# Mutations in a minibinder against a transposase

The target is a transposase.

Target sequence: MAQAPKNVEVRLKLPMLEIAGSWEPNDAERRAAWELYVELITRVSVVPLREDEGLLREALTSLYSLFGTTREILRRHGPQIAEPKRNGEYNFGYLAVAMLNYGVRPLLAAWHPALEDWESRRPADRSLRDHERAWPQSAQLRTALNDTRRILAAYADLLATACGVPNLLGAYPNPRS

Starting binder sequence: QRLTKEQVKALFAKLASTLTEEERKDLLDAEDDFFDALDDGDDGDGDSARDLFRRYMNRFFDRLLERRARQ

All structures and outcomes here are computed predictions, and none has been tested experimentally.

## Trial 1: Phe61Tyr

According to the prediction, the Phe61Tyr variant binds the target better than the starting design. In binder helix 3, Phe61 lies against target Arg30, Trp34 and Cys163. Tyrosine trades Arg30 for Arg31 and adds a hydrogen bond to the Cys163 backbone. The benefit plausibly comes from adding a polar group while preserving the ring. This variant becomes the running best.

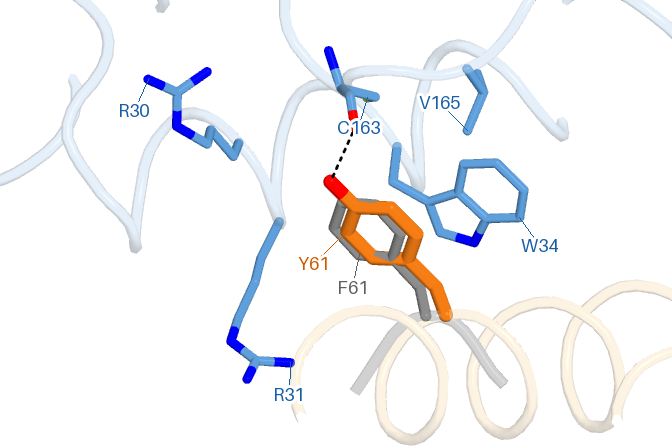
Phe61Tyr near target Arg30, Arg31, Trp34 and Cys163, with the old side chain gray, the new one orange and target residues blue. Here and below, any dashes link polar atoms that lie close in one sampled model; the text counts only contacts that most of the models share.

## Trial 2: Leu15Trp, Ser17Ala, Arg68Ile

Should Leu15Trp, Ser17Ala and Arg68Ile be made, recognition of the target is expected to deteriorate. In helix 1, Trp15 keeps leucine's contact with target Leu168 and also reaches Trp34, while position 17 stays unengaged. In helix 3, Ile68 touches target Met1 but cannot reproduce arginine's hydrogen bonds to the Ala2 and Gly164 backbone. That loss may matter, although no mutation is isolated. None is kept.

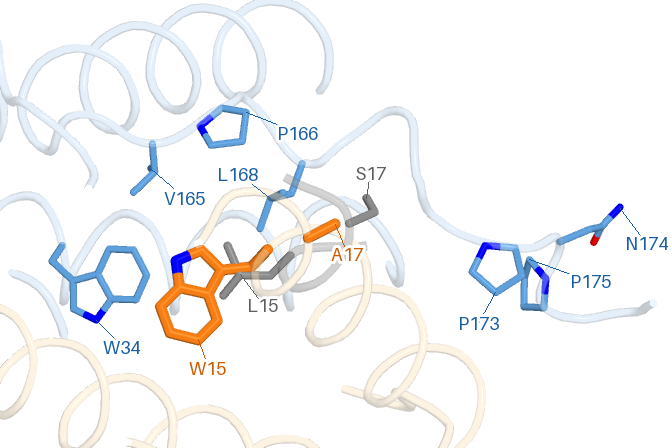
Leu15Trp and Ser17Ala with target Trp34, Val165, Pro166 and Leu168.

## Trial 3: Asn58Glu

Asn58Glu is a probable impairment of predicted binding. Asn58, in helix 3, hydrogen-bonds to target Trp34. Glutamate loses this bond and lies against target Glu35, where the like charges probably repel. Asn58 stays.

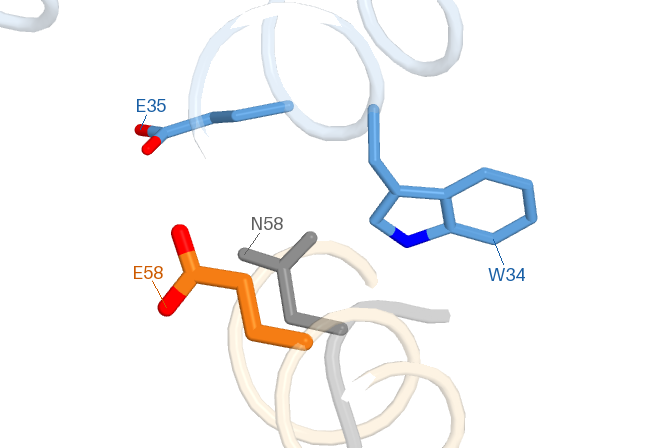
Asn58Glu beside target Trp34 and Glu35.

## Trial 4: Leu3Ile, Leu11Arg, Arg50Leu

Per the model, binding after Leu3Ile, Leu11Arg and Arg50Leu moves sharply downward. Ile3, in the N-terminal loop, only grazes target Thr42, against which leucine rested. In helix 1, Arg11 replaces faint contacts with hydrogen bonds to target Tyr172 and the Ile41 backbone. Leu50, in helix 3, touches Thr42 without arginine's hydrogen bond, and binder Tyr61 loses its bond to Cys163. These losses, or a charge placed beside hydrophobic Leu168, may outweigh the new bonds. The set is dropped.

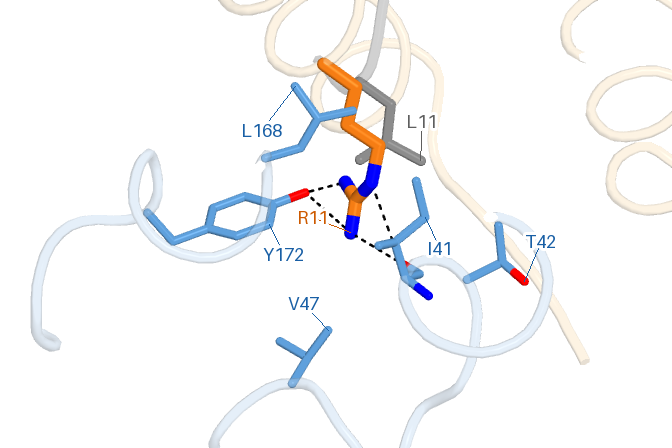
Leu11Arg among target Ile41, Thr42, Leu168 and Tyr172.

## Trial 5: Asn58Tyr

The Asn58Tyr variant is predicted to bind worse than the running best. The ring lies against target Glu35 and Val38, but the hydrogen bond to Trp34 disappears, as does binder Met57's contact with Val38. Both glutamate and tyrosine give up the Trp34 bond, suggesting that the small amide suits this site. Asn58 is retained.

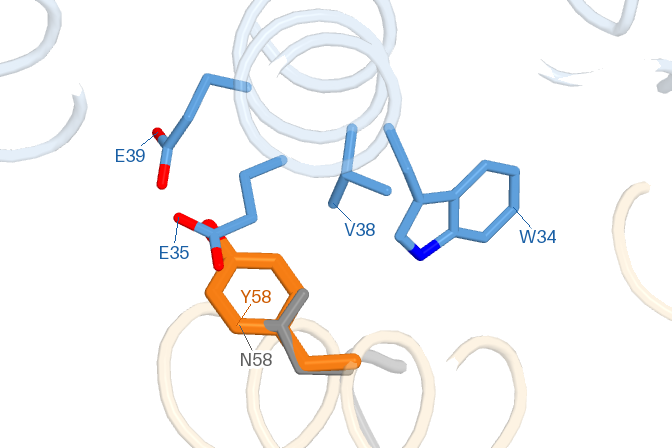
Asn58Tyr with target Trp34, Glu35, Val38 and Glu39.

## Trial 6: Leu11Asp, Met57Arg, Gln71Met

With Leu11Asp, Met57Arg and Gln71Met, recognition is expected to deteriorate severely. The model cannot place this binder reliably, so its contacts are unknown. Previously, Met57 rested against target Trp34 and Val38, Leu11 brushed Thr42 and Leu168, and C-terminal Gln71 brushed Met1. Introducing charges beside largely nonpolar surfaces is a plausible cause. The running best is unchanged.

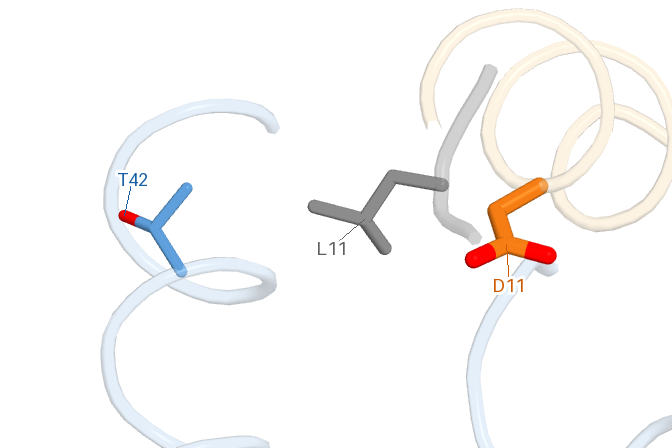
Leu11Asp near target Thr42, with the variant superimposed on the earlier design's pose.

## Trial 7: Leu11Ala, Leu15Met, Gln71Arg

Leu11Ala, Leu15Met and Gln71Arg together give a probable impairment in the model. Met15 exchanges target Leu168 for Trp34, Val165 and Pro166, while Ala11 and Arg71 only skim target Ile41 and Ala2, respectively. Binder Tyr61 loses its hydrogen bond to Cys163. Reduced coverage of Leu168 may contribute, but the effects cannot be separated. None carries forward.

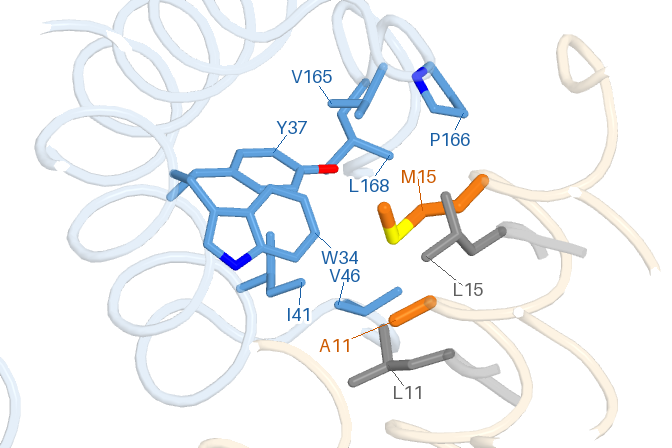
Leu11Ala and Leu15Met near target Trp34, Ile41, Val165, Pro166 and Leu168.

## Trial 8: Leu15Arg

Modelled binding after Leu15Arg moves downward. Arginine keeps the contact with target Leu168, reaches Pro166 and hydrogen-bonds to the Asn167 backbone. However, the binder shifts, separating its Leu3, Lys14 and Met57 from target Thr42, Ala171 and Val38, respectively. The long, charged side chain seems to fit only at a cost elsewhere. Leu15 stays.

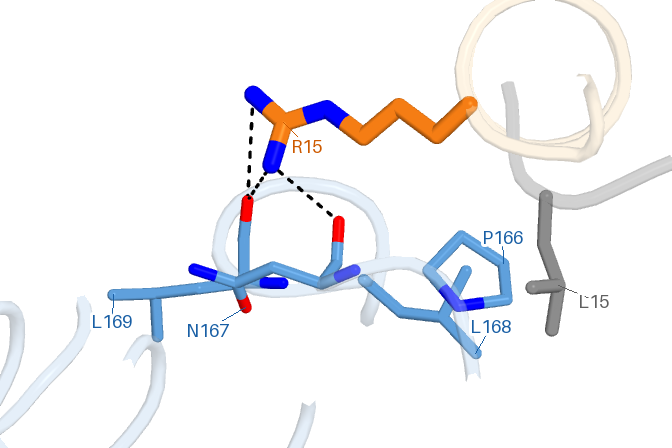
Leu15Arg with target Pro166, Asn167 and Leu168, the old binder superimposed on the new pose.

## Trial 9: Lys14Arg, Leu15Tyr, Asp62Ser

According to the prediction, the variant with Lys14Arg, Leu15Tyr and Asp62Ser binds far worse than the running best. No dependable arrangement of the complex emerges. The mutations replace helix 1 residues that cover target Leu168 and Ala171, along with the helix 3 aspartate that forms a salt bridge with Arg31. Which change matters is unresolved, and all are discarded.

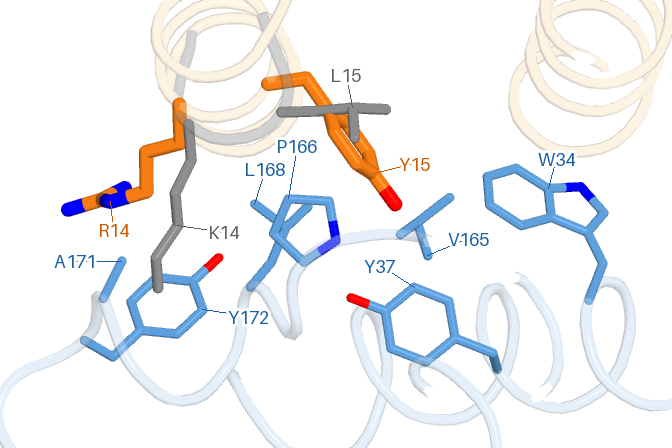
Lys14Arg and Leu15Tyr near target Trp34, Pro166, Leu168 and Ala171.

## Trial 10: Tyr61Leu

Should Tyr61Leu be made, predicted recognition deteriorates greatly. The binder's placement becomes uncertain. Leucine lacks both the ring that lies against target Arg31, Trp34 and Cys163 and the hydroxyl for the backbone hydrogen bond. Since phenylalanine supports an interface here, the ring is probably the more important loss. Tyr61 stays.

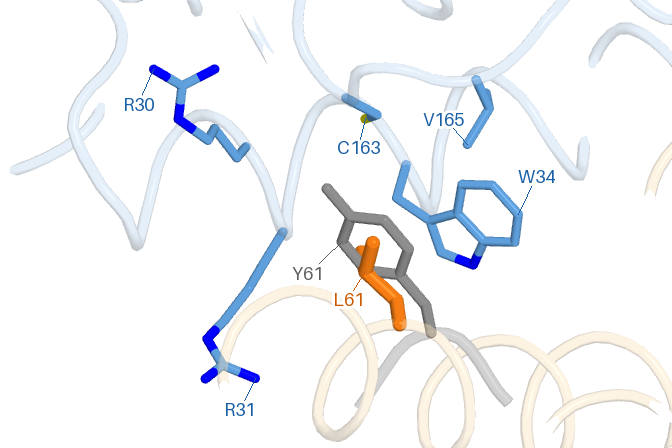
Tyr61Leu among target Arg30, Arg31, Trp34 and Cys163.

## Trial 11: Ser17His

Ser17His is a probable wash for predicted binding. Neither side chain at this helix 1 position engages the target consistently, which likely explains the tolerance. Binder Leu15 gains a contact with target Pro166 without evident benefit. Ser17 is retained.

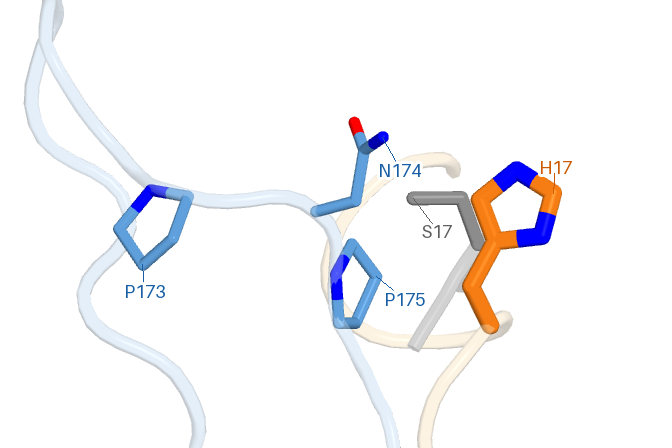
Ser17His with target Pro173, Asn174 and Pro175.

## Trial 12: Asp62Trp

Per the model, binding after Asp62Trp moves downward. Tryptophan rests against target Arg31 and Glu35 in place of the Arg31 salt bridge. Binder Arg50 also loses its hydrogen bond to Thr42, and Met57 loses Val38. A bulky ring appears poorly suited to this charged patch, and the mutation is dropped.

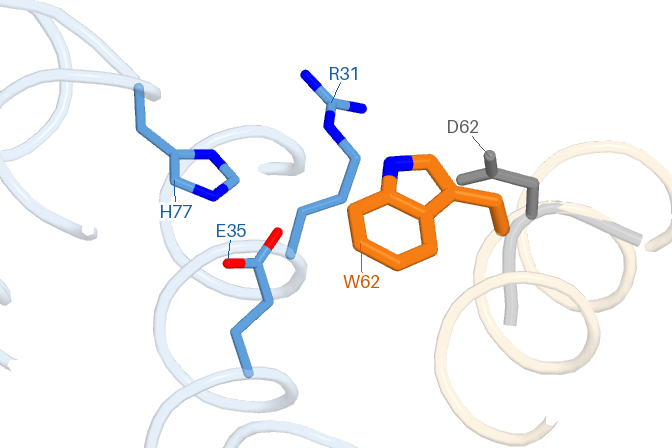
Asp62Trp beside target Arg31 and Glu35.

## Trial 13: Gln7Glu, Ser17Asn, Asp62Ser

The variant with Gln7Glu, Ser17Asn and Asp62Ser is predicted to bind about as well as the running best. In helix 1, Glu7 gains a contact with target Tyr172, while Asn17 stays unengaged. Ser62 replaces the salt bridge to target Arg31 with a hydrogen bond, suggesting that a neutral polar partner can suffice. The Arg50 and Met57 contacts lost in trial 12 vanish here too, so they are unlikely to explain that decline alone. The running best is unchanged.

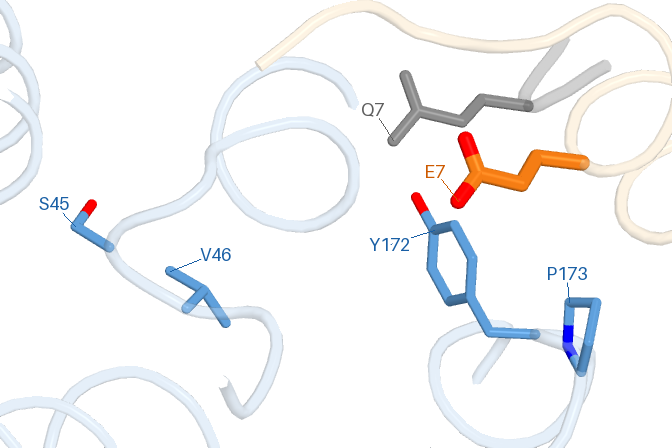
Gln7Glu near target Ser45, Val46, Tyr172 and Pro173.

## Trial 14: Ala13Gly, Tyr61Pro, Leu64Ile

With Ala13Gly, Tyr61Pro and Leu64Ile, recognition is expected to deteriorate drastically. The model settles on no reliable binding position. Ala13 had no persistent target contact, and Leu64 only brushed target Val165. Pro61 is the likeliest cause, since it removes the ring and may disrupt helix 3, although glycine could also weaken helix 1. The set is discarded.

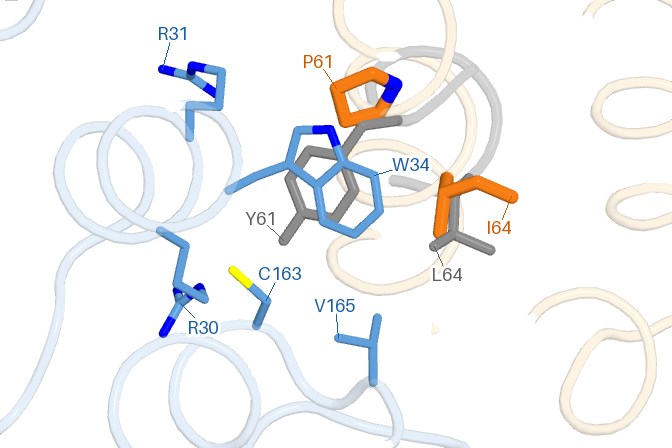
Tyr61Pro and Leu64Ile with target Arg31, Trp34, Cys163 and Val165.

## Trial 15: Gln1Glu

Gln1Glu is a probable improvement in predicted binding. The N-terminal glutamine has no lasting target contact, whereas glutamate lies against target Arg43 and Val44 and hydrogen-bonds to the Val44 backbone and target Ser62. These bonds, perhaps helped by Arg43's positive charge, appear to anchor the terminus. This variant becomes the running best.

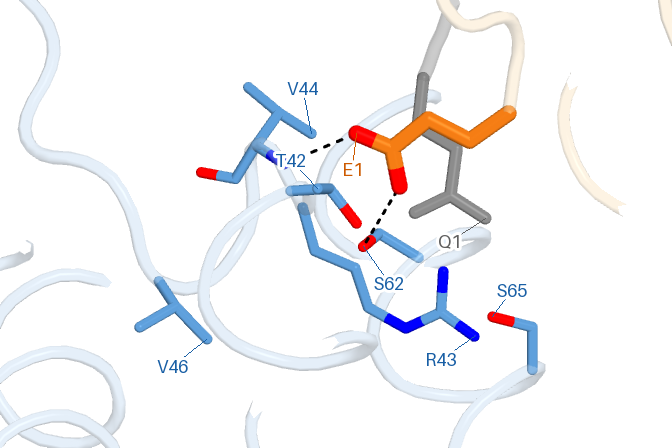
Gln1Glu near target Arg43, Val44 and Ser62.

## Trial 16: Glu1Gln, Leu3Phe, Leu11Met

Modelled binding after Glu1Gln, Leu3Phe and Leu11Met moves upward. The binder shifts, and the restored Gln1 gives up glutamate's hydrogen bonds. Phe3 leaves target Thr42 for Ser45 and Tyr172, while Met11 settles against Leu168, where leucine only skimmed Ile41 and Thr42. Binder Phe53 gains target Ile41, and Arg50 loses its bonds to Thr42. Better nonpolar packing may outweigh the lost bonds, though no single mutation can be credited. All three carry forward in the new running best.

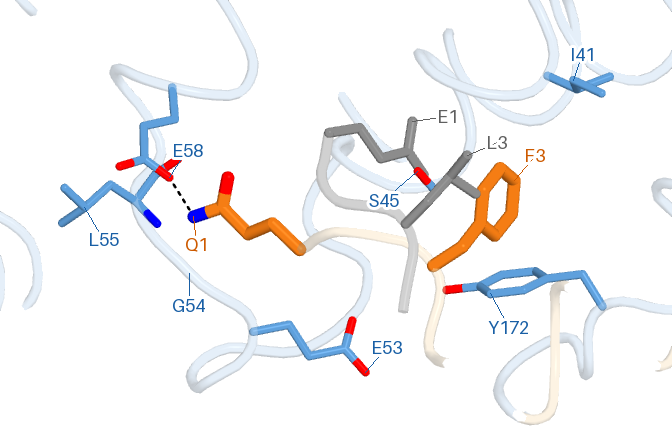
Glu1Gln and Leu3Phe near target Ser45, Glu53 and Tyr172, the old binder superimposed on the new pose.

## Trial 17: Leu15Met, Arg54Leu, Arg68Tyr

According to the prediction, the variant with Leu15Met, Arg54Leu and Arg68Tyr binds far worse than the running best. Met15 preserves the contact with target Leu168, but Leu54, in helix 3, loses the salt bridge to Glu39. Tyr68 keeps arginine's hydrogen bond to the target Gly164 backbone but loses those to Ala2, Gln3 and Cys163. Removing both arginines plausibly explains the decline, though their shares are unknown. The set is dropped.

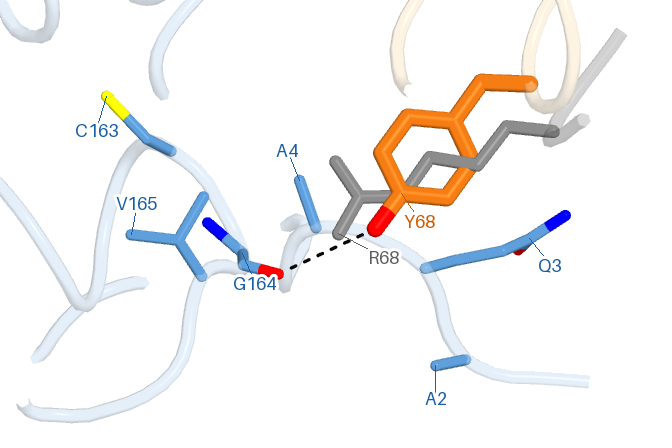
Arg68Tyr with target Ala2, Gln3, Cys163 and Gly164.

## Trial 18: Asp62Glu

Should Asp62Glu be made, recognition is expected to continue essentially unaltered. Asp62 now only grazes target Arg31, and the longer glutamate restores the salt bridge. The lack of benefit fits trial 13, where the bridge seemed dispensable. Asp62 stays.

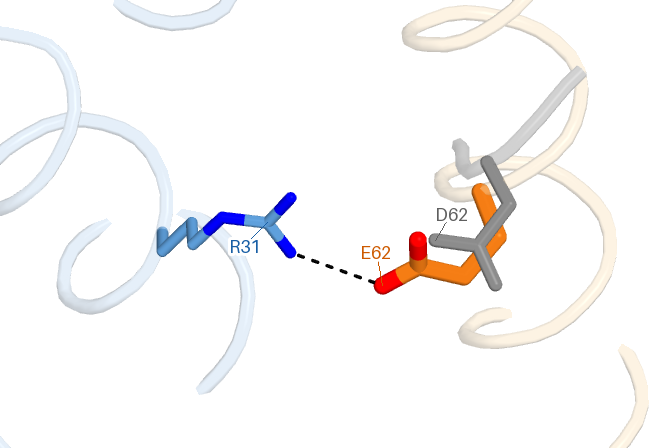
Asp62Glu beside target Arg31.

## The final design

The overall best comes from trial 16 and differs from the start by Leu3Phe, Leu11Met and Phe61Tyr. It is predicted to bind far better than the starting design, with a confidently modelled interface.

Final binder sequence: QRFTKEQVKAMFAKLASTLTEEERKDLLDAEDDFFDALDDGDDGDGDSARDLFRRYMNRFYDRLLERRARQ

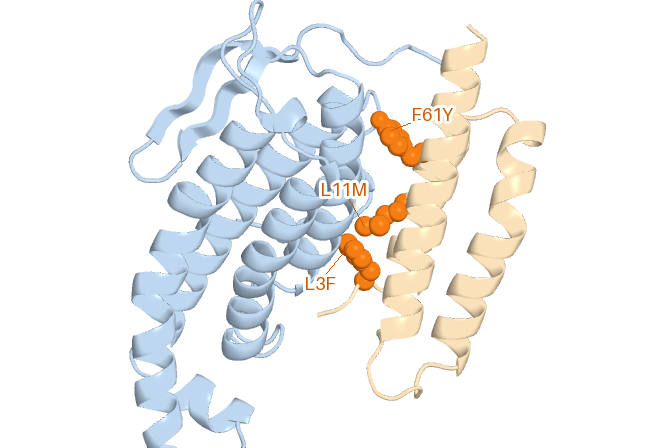
The final complex, with the target pale blue, the binder pale orange and side chains that differ from the start as orange spheres.

## What the predictions favor

Along binder helix 3, the predictions favor hydrophobic coverage of target Trp34, Val38 and Ile41 by Phe53, Met57, Phe60 and Tyr61. The clearest requirement is an aromatic ring at position 61, preferably tyrosine, although its hydrogen bond to Cys163 does not persist in the final model. Position 58 favors asparagine for its bond to target Trp34. Arg54 pairs with target Glu39, and Arg68 bonds to the backbone around Ala2 and Gly164; both seem worth keeping, though neither is tested alone.

Toward the binder's N-terminus, the predictions favor nonpolar Met11 and Leu15 against target Leu168, together with Phe3 against Tyr172. Glutamate at position 1 helps in the earlier pose but is untested alongside Phe3 and Met11. Position 17 appears tolerant, and position 62 accepts aspartate, glutamate or, in one combination, serine.

The predictions argue against losing the ring at 61, placing glutamate or tyrosine at 58, tryptophan at 62 or arginine at 15. Charges at 11 and 57 are also suspect, on evidence from combined mutations only.